# Nanobody swaps against a Winogradskyella STAS/SEC14 domain-containing protein

The target is a STAS/SEC14 domain-containing protein from an unclassified Winogradskyella.

Target sequence: MTDSLHLYFCDITIFKNYFIVVMKEGTDITVGHSDVLFDISKTYFGGKQFVYISNRINSYSVNPNVYKKINEIENLAGFAVVSYGFKTSGNVKIEQLYFDKPIEVFDNINDAKEWAKSVVKNLT

Starting nanobody, numbered sequentially along the chain: QVQLQESGGGLVQPGGSLRLSCAASGTTTSLLFLGWYRQAPGKERELVASIFRYDRTNYAESVEGRFTISRDNVKNTLYLQMNSLKPEDTAMYYCRDYTTNSWGQGTQVTVSS

Structure prediction before any mutation:
Amino acid sequence: MTDSLHLYFCDITIFKNYFIVVMKEGTDITVGHSDVLFDISKTYFGGKQFVYISNRINSYSVNPNVYKKINEIENLAGFAVVSYGFKTSGNVKIEQLYFDKPIEVFDNINDAKEWAKSVVKNLT
Amino acid sequence: QVQLQESGGGLVQPGGSLRLSCAASGTTTSLLFLGWYRQAPGKERELVASIFRYDRTNYAESVEGRFTISRDNVKNTLYLQMNSLKPEDTAMYYCRDYTTNSWGQGTQVTVSS
Repeated sequence: MTDSLHLYFCDITIFKNYFIVVMKEGTDITVGHSDVLFDISKTYFGGKQFVYISNRINSYSVNPNVYKKINEIENLAGFAVVSYGFKTSGNVKIEQLYFDKPIEVFDNINDAKEWAKSVVKNLT
Repeated sequence: QVQLQESGGGLVQPGGSLRLSCAASGTTTSLLFLGWYRQAPGKERELVASIFRYDRTNYAESVEGRFTISRDNVKNTLYLQMNSLKPEDTAMYYCRDYTTNSWGQGTQVTVSS
């Protein structure tokens, strides 16, 4: 773990090749929030390949334009969703409409972390 | 909750320099995640520079090499040193704390011959 950030809309844990984002309960995520996430990714990874792990502990909504903005991050190597409960896979297929990068769904954070390391390793 | 107050704006000629300050008050925690934004008339508010834990910094391309963000944790003050100012830098400048999403009221910078 390189750093831990506590922001007004999310908590972020940063590792060497990925970061884990936990959005706060009830948040409406817009392009303004994704601009902050882009700033953080540039600050901590620069141009190095990294994976975005969405740890969906809380309920929140995302404006679809956010996924388009995140997809524009050149060094984003993949997007992992960690979803809990019985509705794991259905919602991610909608997100896939906006990404041309690898996207996967997991039911636990450890599998997502291992996938993230594998994705970055395969690109270098 | 954090209260932020900017100062140091003013009128300056092209090529000149200004140093903006943002004084923080009402906080019981360190100010770890801070930024400067600006808004020109008719434009959207944009990120100018940010500073994170261990003084990790990021700059908008339009200001890189000319502006320097820094802070003094003893004085609870965020700074923006602005050198080689251009008319395009004319804007209201705001400081922001990302932890609380607190904003200052702004300080005007005008670059005019």

All complexes here are computed models, so every binding outcome is a prediction rather than a measurement.

## R53S/Y59F/T99L

This mutant is a far poorer predicted binder than its parent, the starting design, and has no reliable pose. In the parent, CDR2 Arg53 forms a salt bridge with target Asp3 and hydrogen-bonds to the Ser4 backbone, which a short, neutral serine is unlikely to replace. Binder Tyr59 only grazes target Lys42, while CDR3 Thr99 bonds to the backbone of target His6 and Tyr8. The lost charge is a plausible cause, but no swap is isolated.

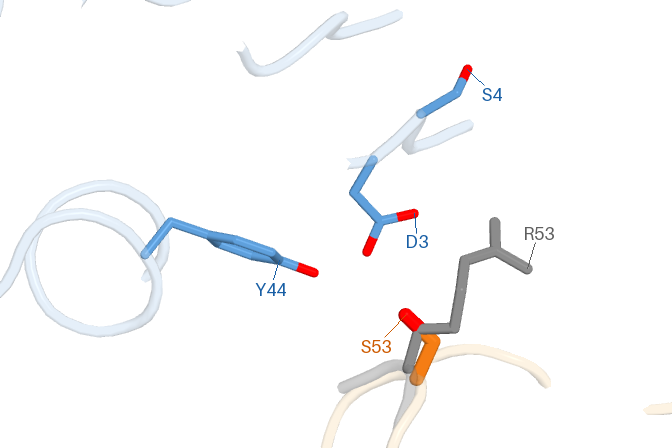
R53S on the parent's pose near target Asp3, Ser4 and Tyr44, with the old side chain gray, the new one orange and target residues blue. Throughout, dashed lines are the polar contacts of just the one model drawn; the description keeps to bonds found in a majority of the models.

## F52E/Y98L

The modelled interaction gets much weaker, and no pose is trustworthy. CDR2 Phe52 normally lies against Leu5 on a target strand and Asp39, Ile40, Thr43 and Tyr44 on a helix. Glutamate would put negative charge on this largely nonpolar patch, beside another acid. The CDR3 swap also removes Tyr98, which touches target Val36 and pairs backbones with Tyr8.

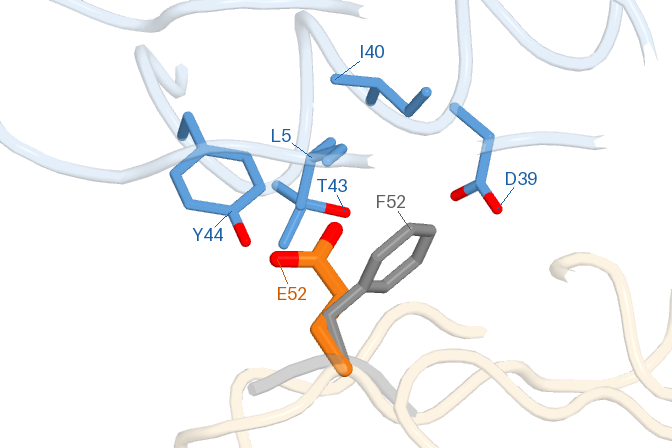
F52E on the parent's pose, with target Leu5, Asp39, Ile40, Thr43 and Tyr44.

## L31D

L31D gives a better predicted binder and becomes the parent. Neither leucine nor aspartate at this CDR1 position keeps a steady hold on the target, so contacts do not explain the gain.

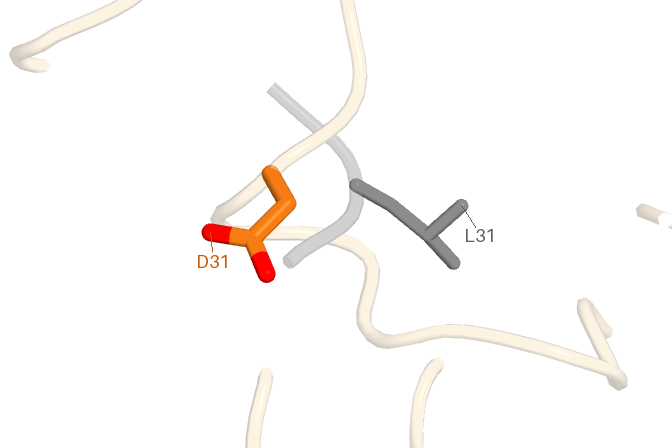
L31D, with no target residue close enough to draw.

## L32S

Shrinking the next CDR1 residue makes the modelled interaction much weaker. Position 32 has no lasting target contact before or after, and binder Thr99 even regains its hydrogen bond to the target's His6 backbone. The loss is unexplained, and Leu32 stays.

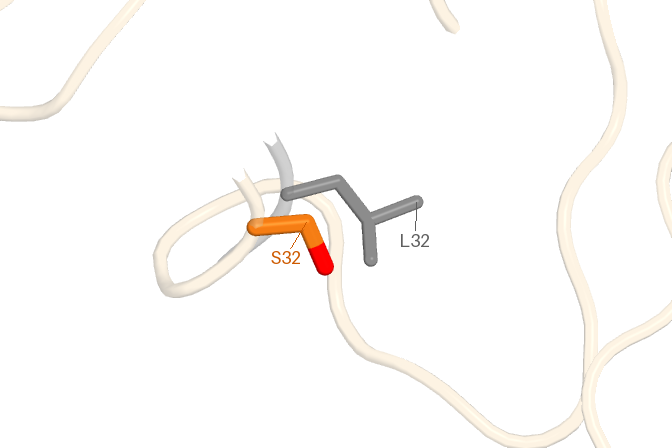
L32S, with no target residue within drawing range.

## F52Y/T57D/T99R

The modelled interaction gets stronger, and all three swaps are carried forward. Binder Tyr52 keeps the ring against target Ile40, Thr43 and Tyr44, loses Leu5, and adds a hydrogen bond to Asp39, while binder Tyr98 loses its own bond to that acid. CDR2 Asp57 only brushes target Thr43, as threonine did, and CDR3 Arg99 preserves the backbone pairing with target Tyr8. A ring carrying a hydrogen-bond donor seems suited to this site, though credit belongs to the set.

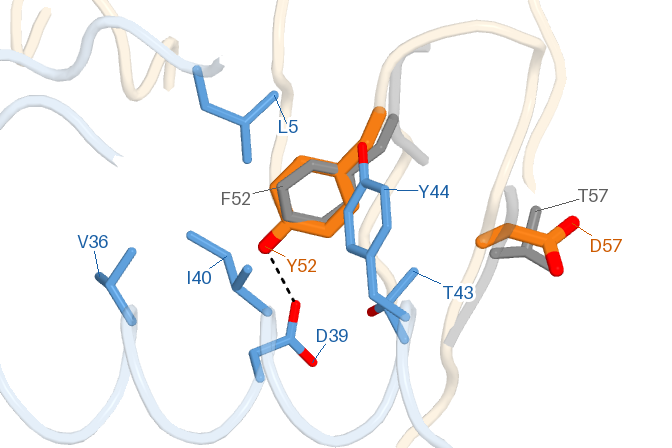
F52Y and T57D, with target Leu5, Val36, Asp39, Ile40, Thr43 and Tyr44.

## L32S/Y54H

Predicted binding is essentially unchanged, so the parent stays. Neither CDR1 position 32 nor CDR2 position 54 steadily touches the target in either design, although binder Phe33 picks up target His6. The earlier penalty for L32S is absent, suggesting that its effect depends on the surrounding sequence.

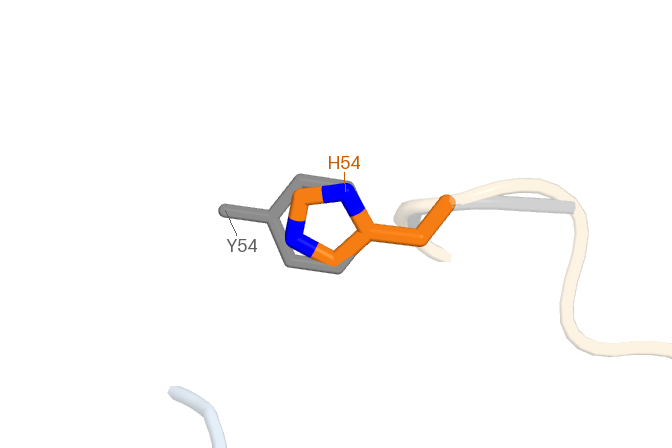
Y54H, with no target residue near enough to show.

## Y52R/Y98D/R99E

These swaps yield a far poorer predicted binder that cannot be placed with confidence. They remove the binder's rings from the Ile40 and Val36 parts of the target helix and put adjacent acids into CDR3. Backbone pairing with target Tyr8 needs no particular side chain in principle, but lost packing or repulsion from target Asp39 could disturb it.

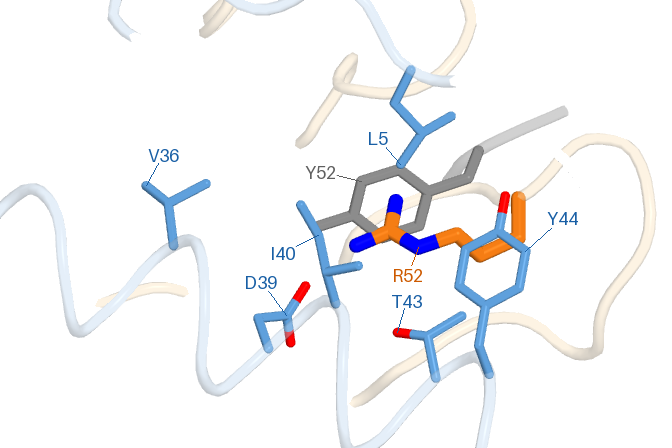
Y52R on the parent's pose, with target Leu5, Val36, Asp39, Ile40, Thr43 and Tyr44.

## D57Q/Y98L/N101V

The modelled interaction weakens sharply, leaving the pose uncertain. Binder Asp57 is peripheral, whereas in CDR3 Tyr98 covers target Val36 and Asn101 rests on target Tyr8. Both mutants containing Y98L fare badly, which hints that leucine is a poor substitute for the ring, but each carries other swaps.

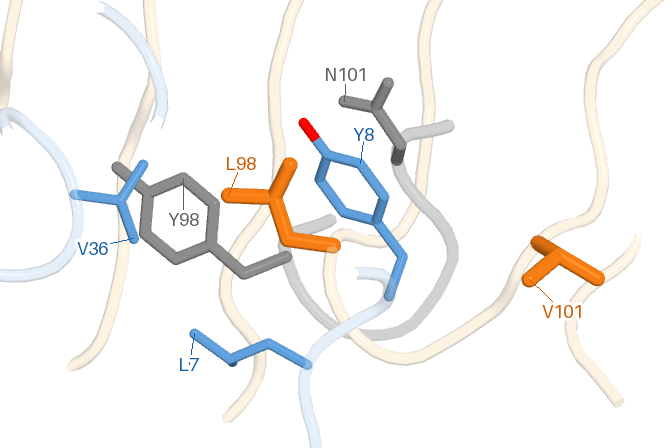
Y98L and N101V, with target Leu7, Tyr8 and Val36.

## L32S/F33G

This CDR1 pair makes a better predicted binder and becomes the parent. Glycine gives up the packing of Phe33 against target Leu5 and Leu7, but Ser32 now hydrogen-bonds to the target's His6 backbone. Binder Asp31 also pairs backbones with His6 and leans on it, and binder Tyr52 reaches Leu5. Removing the ring probably lets the loop settle against the strand, since Ser32 made no such bond while Phe33 was present.

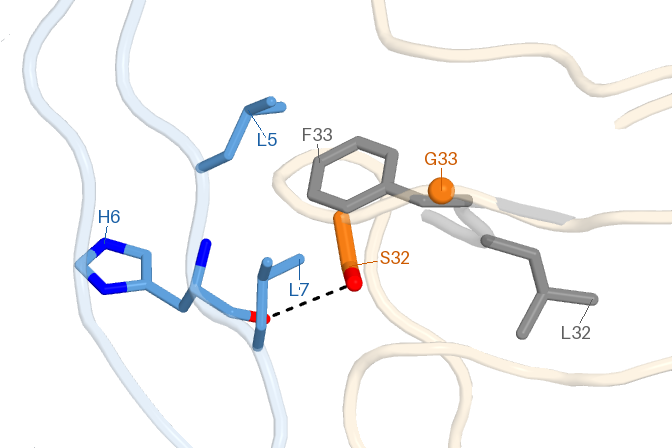
F33G and L32S, with target Leu5, His6 and Leu7.

## R56I

With this CDR2 swap the modelled interaction is much weaker. Arg56 lies against target Tyr44, whereas Ile56 meets target Leu7, Tyr8, Phe9 and Val36 in a different pose. The longer contact list therefore reflects a displaced binder. Arginine's long, flat-tipped side chain may suit the Tyr44 ring better than a short, branched one.

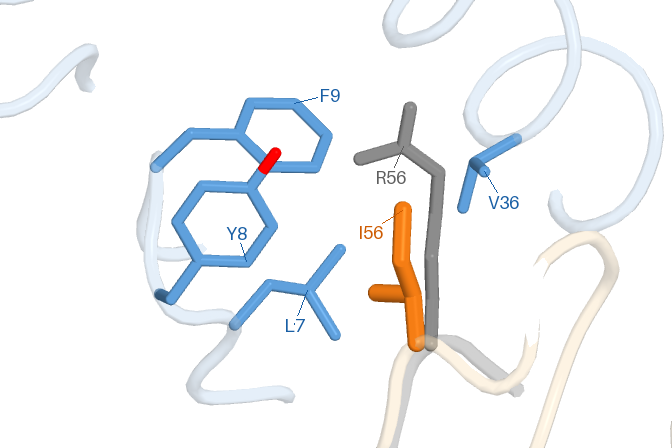
R56I with the parent overlaid on the mutant's pose, showing target Leu7, Tyr8, Phe9 and Val36.

## R56L/N101F

The result is a far poorer predicted binder with no dependable pose. Binder Arg56 and Asn101 each rest on a target tyrosine, Tyr44 and Tyr8 respectively. Nonpolar replacements might seem natural partners for those rings, but this pair is not tolerated.

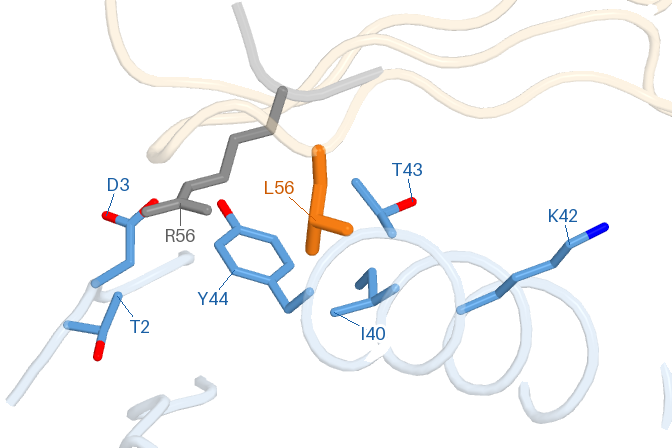
R56L on the parent's pose, with target Thr2, Asp3, Ile40, Lys42, Thr43 and Tyr44.

## R56I/N101E

Here too the modelled interaction gets much weaker. The pose shifts, with binder Ile56 leaving target Tyr44 for Leu7, Tyr8, Phe9 and Val36, and binder Glu101 losing touch with Tyr8. R56I alone behaves similarly, so little can be inferred about the glutamate.

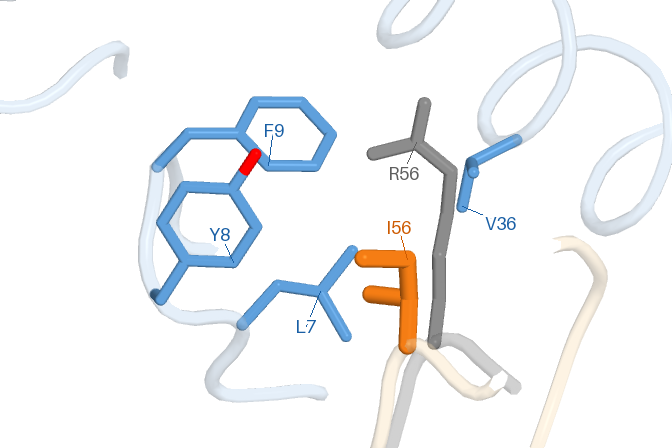
R56I with the parent overlaid on the mutant's pose, beside target Leu7, Tyr8, Phe9 and Val36.

## Y52R

On its own, Y52R is a far poorer predicted binder, and its placement is unresolved. Arginine could in principle pair with target Asp39, but tyrosine both bonds to that acid and covers Leu5, Ile40, Thr43 and Tyr44. The ring's broad nonpolar surface appears to matter more than a complementary charge.

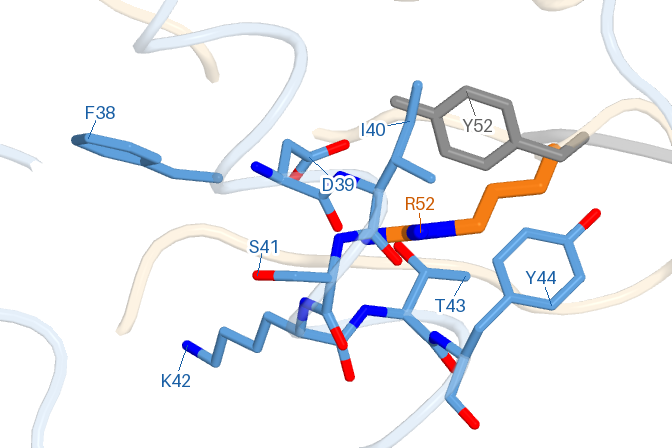
Y52R on the parent's pose, with target residues Phe38 through Tyr44.

## N58L

Leucine at this CDR2 position greatly weakens the modelled interaction, and no convincing pose emerges. Binder Asn58 hydrogen-bonds to target Asp39 while touching Lys42 and Thr43. Leucine is similar in size but has no side-chain donor, so it probably crowds the acid without satisfying it.

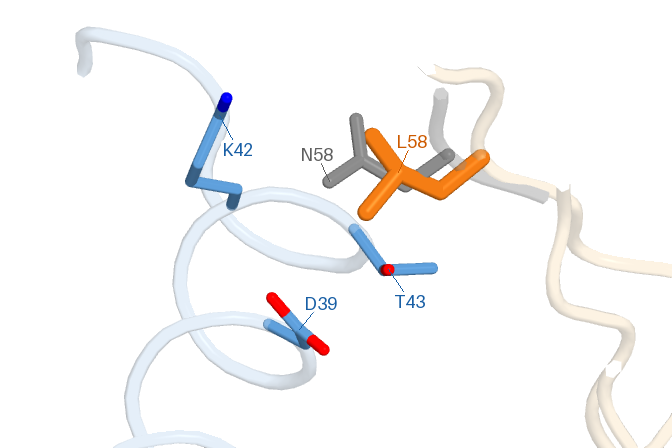
N58L, with target Asp39, Lys42 and Thr43.

## S50H

S50H also makes a far poorer predicted binder, with an unreliable pose. Ser50, at the start of CDR2, hydrogen-bonds to target Asp39. Histidine can donate a hydrogen bond too, so its bulk or geometry is the likelier problem.

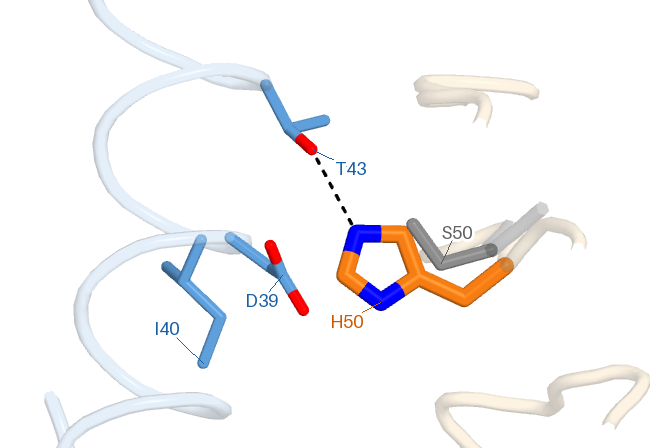
S50H, with target Asp39, Ile40 and Thr43.

## N101L

The modelled interaction becomes much weaker, and the pose is in doubt. CDR3 Asn101 simply rests against target Tyr8, which leucine might also do, so the contacts offer no clear reason. The amide may help shape the loop.

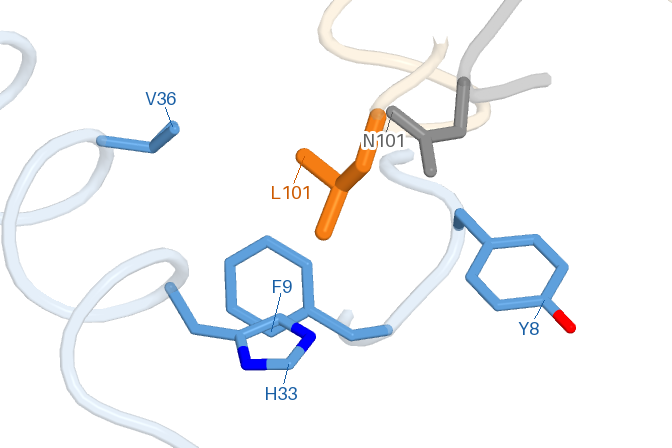
N101L, with target Tyr8, Phe9, His33 and Val36.

## D31H/N58D/N101M

This combination is a far poorer predicted binder and lacks a credible pose. N58D turns a donor to target Asp39 into a like charge, which should repel it. The other swaps alter the binder's contacts with target His6 and Tyr8, so the causes cannot be separated.

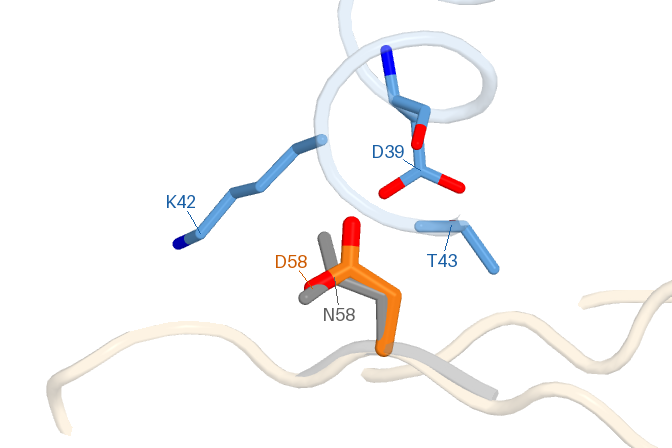
N58D on the parent's pose, with target Asp39, Lys42 and Thr43.

## Y52R/R56Y/N58V

Together these CDR2 swaps leave the modelled interaction much weaker and the pose undetermined. Y52R is damaging alone, and valine at 58 cannot keep the hydrogen bond to target Asp39. Whether tyrosine could replace binder Arg56 against target Tyr44 remains open.

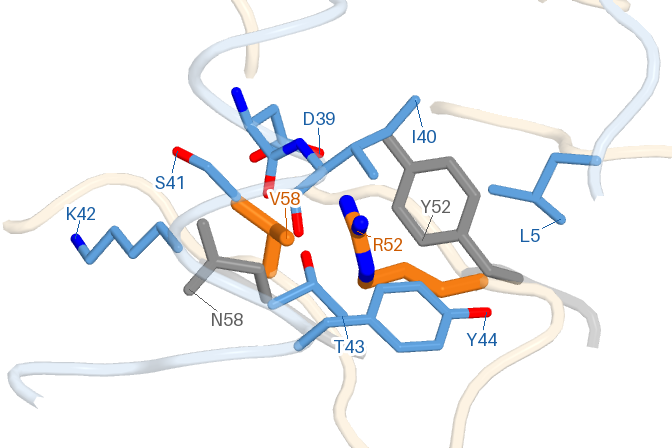
Y52R and N58V on the parent's pose, with target Leu5 and Asp39 through Tyr44.

## The resulting design

The best design carries L31D/L32S/F33G/F52Y/T57D/T99R. It is a far better predicted binder than the start, with a confidently modelled interface.

Final sequence: QVQLQESGGGLVQPGGSLRLSCAASGTTTSDSGLGWYRQAPGKERELVASIYRYDRDNYAESVEGRFTISRDNVKNTLYLQMNSLKPEDTAMYYCRDYRTNSWGQGTQVTVSS

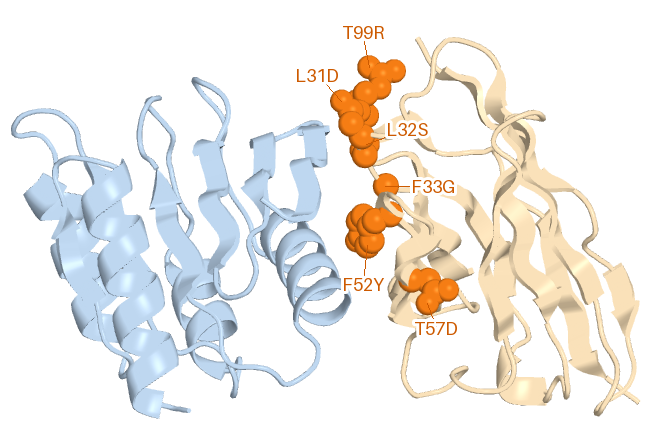
The final complex, with the target pale blue, the binder pale orange and side chains that differ from the start as orange spheres.

## What the target wants

The predictions favor a binder that grips the target's N-terminal strand and the Val36–Tyr44 helix together. On the helix, target Asp39 takes hydrogen bonds from binder Ser50, Tyr52 and Asn58, with framework Leu47 alongside. The preferred side chains are a small donor at 50, an aromatic ring at 52 and a neutral amide at 58, with Arg56 against target Tyr44.

Along the strand, the models favor backbone hydrogen bonds. Binder Asp31 and Ser32 hold target His6 when position 33 is glycine, and binder Tyr98 and Arg99 pair with target Tyr8, which Arg96 and Asn101 also contact. Binder Arg53, bridging to target Asp3, and the Tyr98 ring on target Val36 look worth keeping, though neither is tested alone.

The predictions argue against charge at binder position 52, bulk at 50, aliphatic replacements at 56, 58 or 101, and shrinking Leu32 without also making room at 33.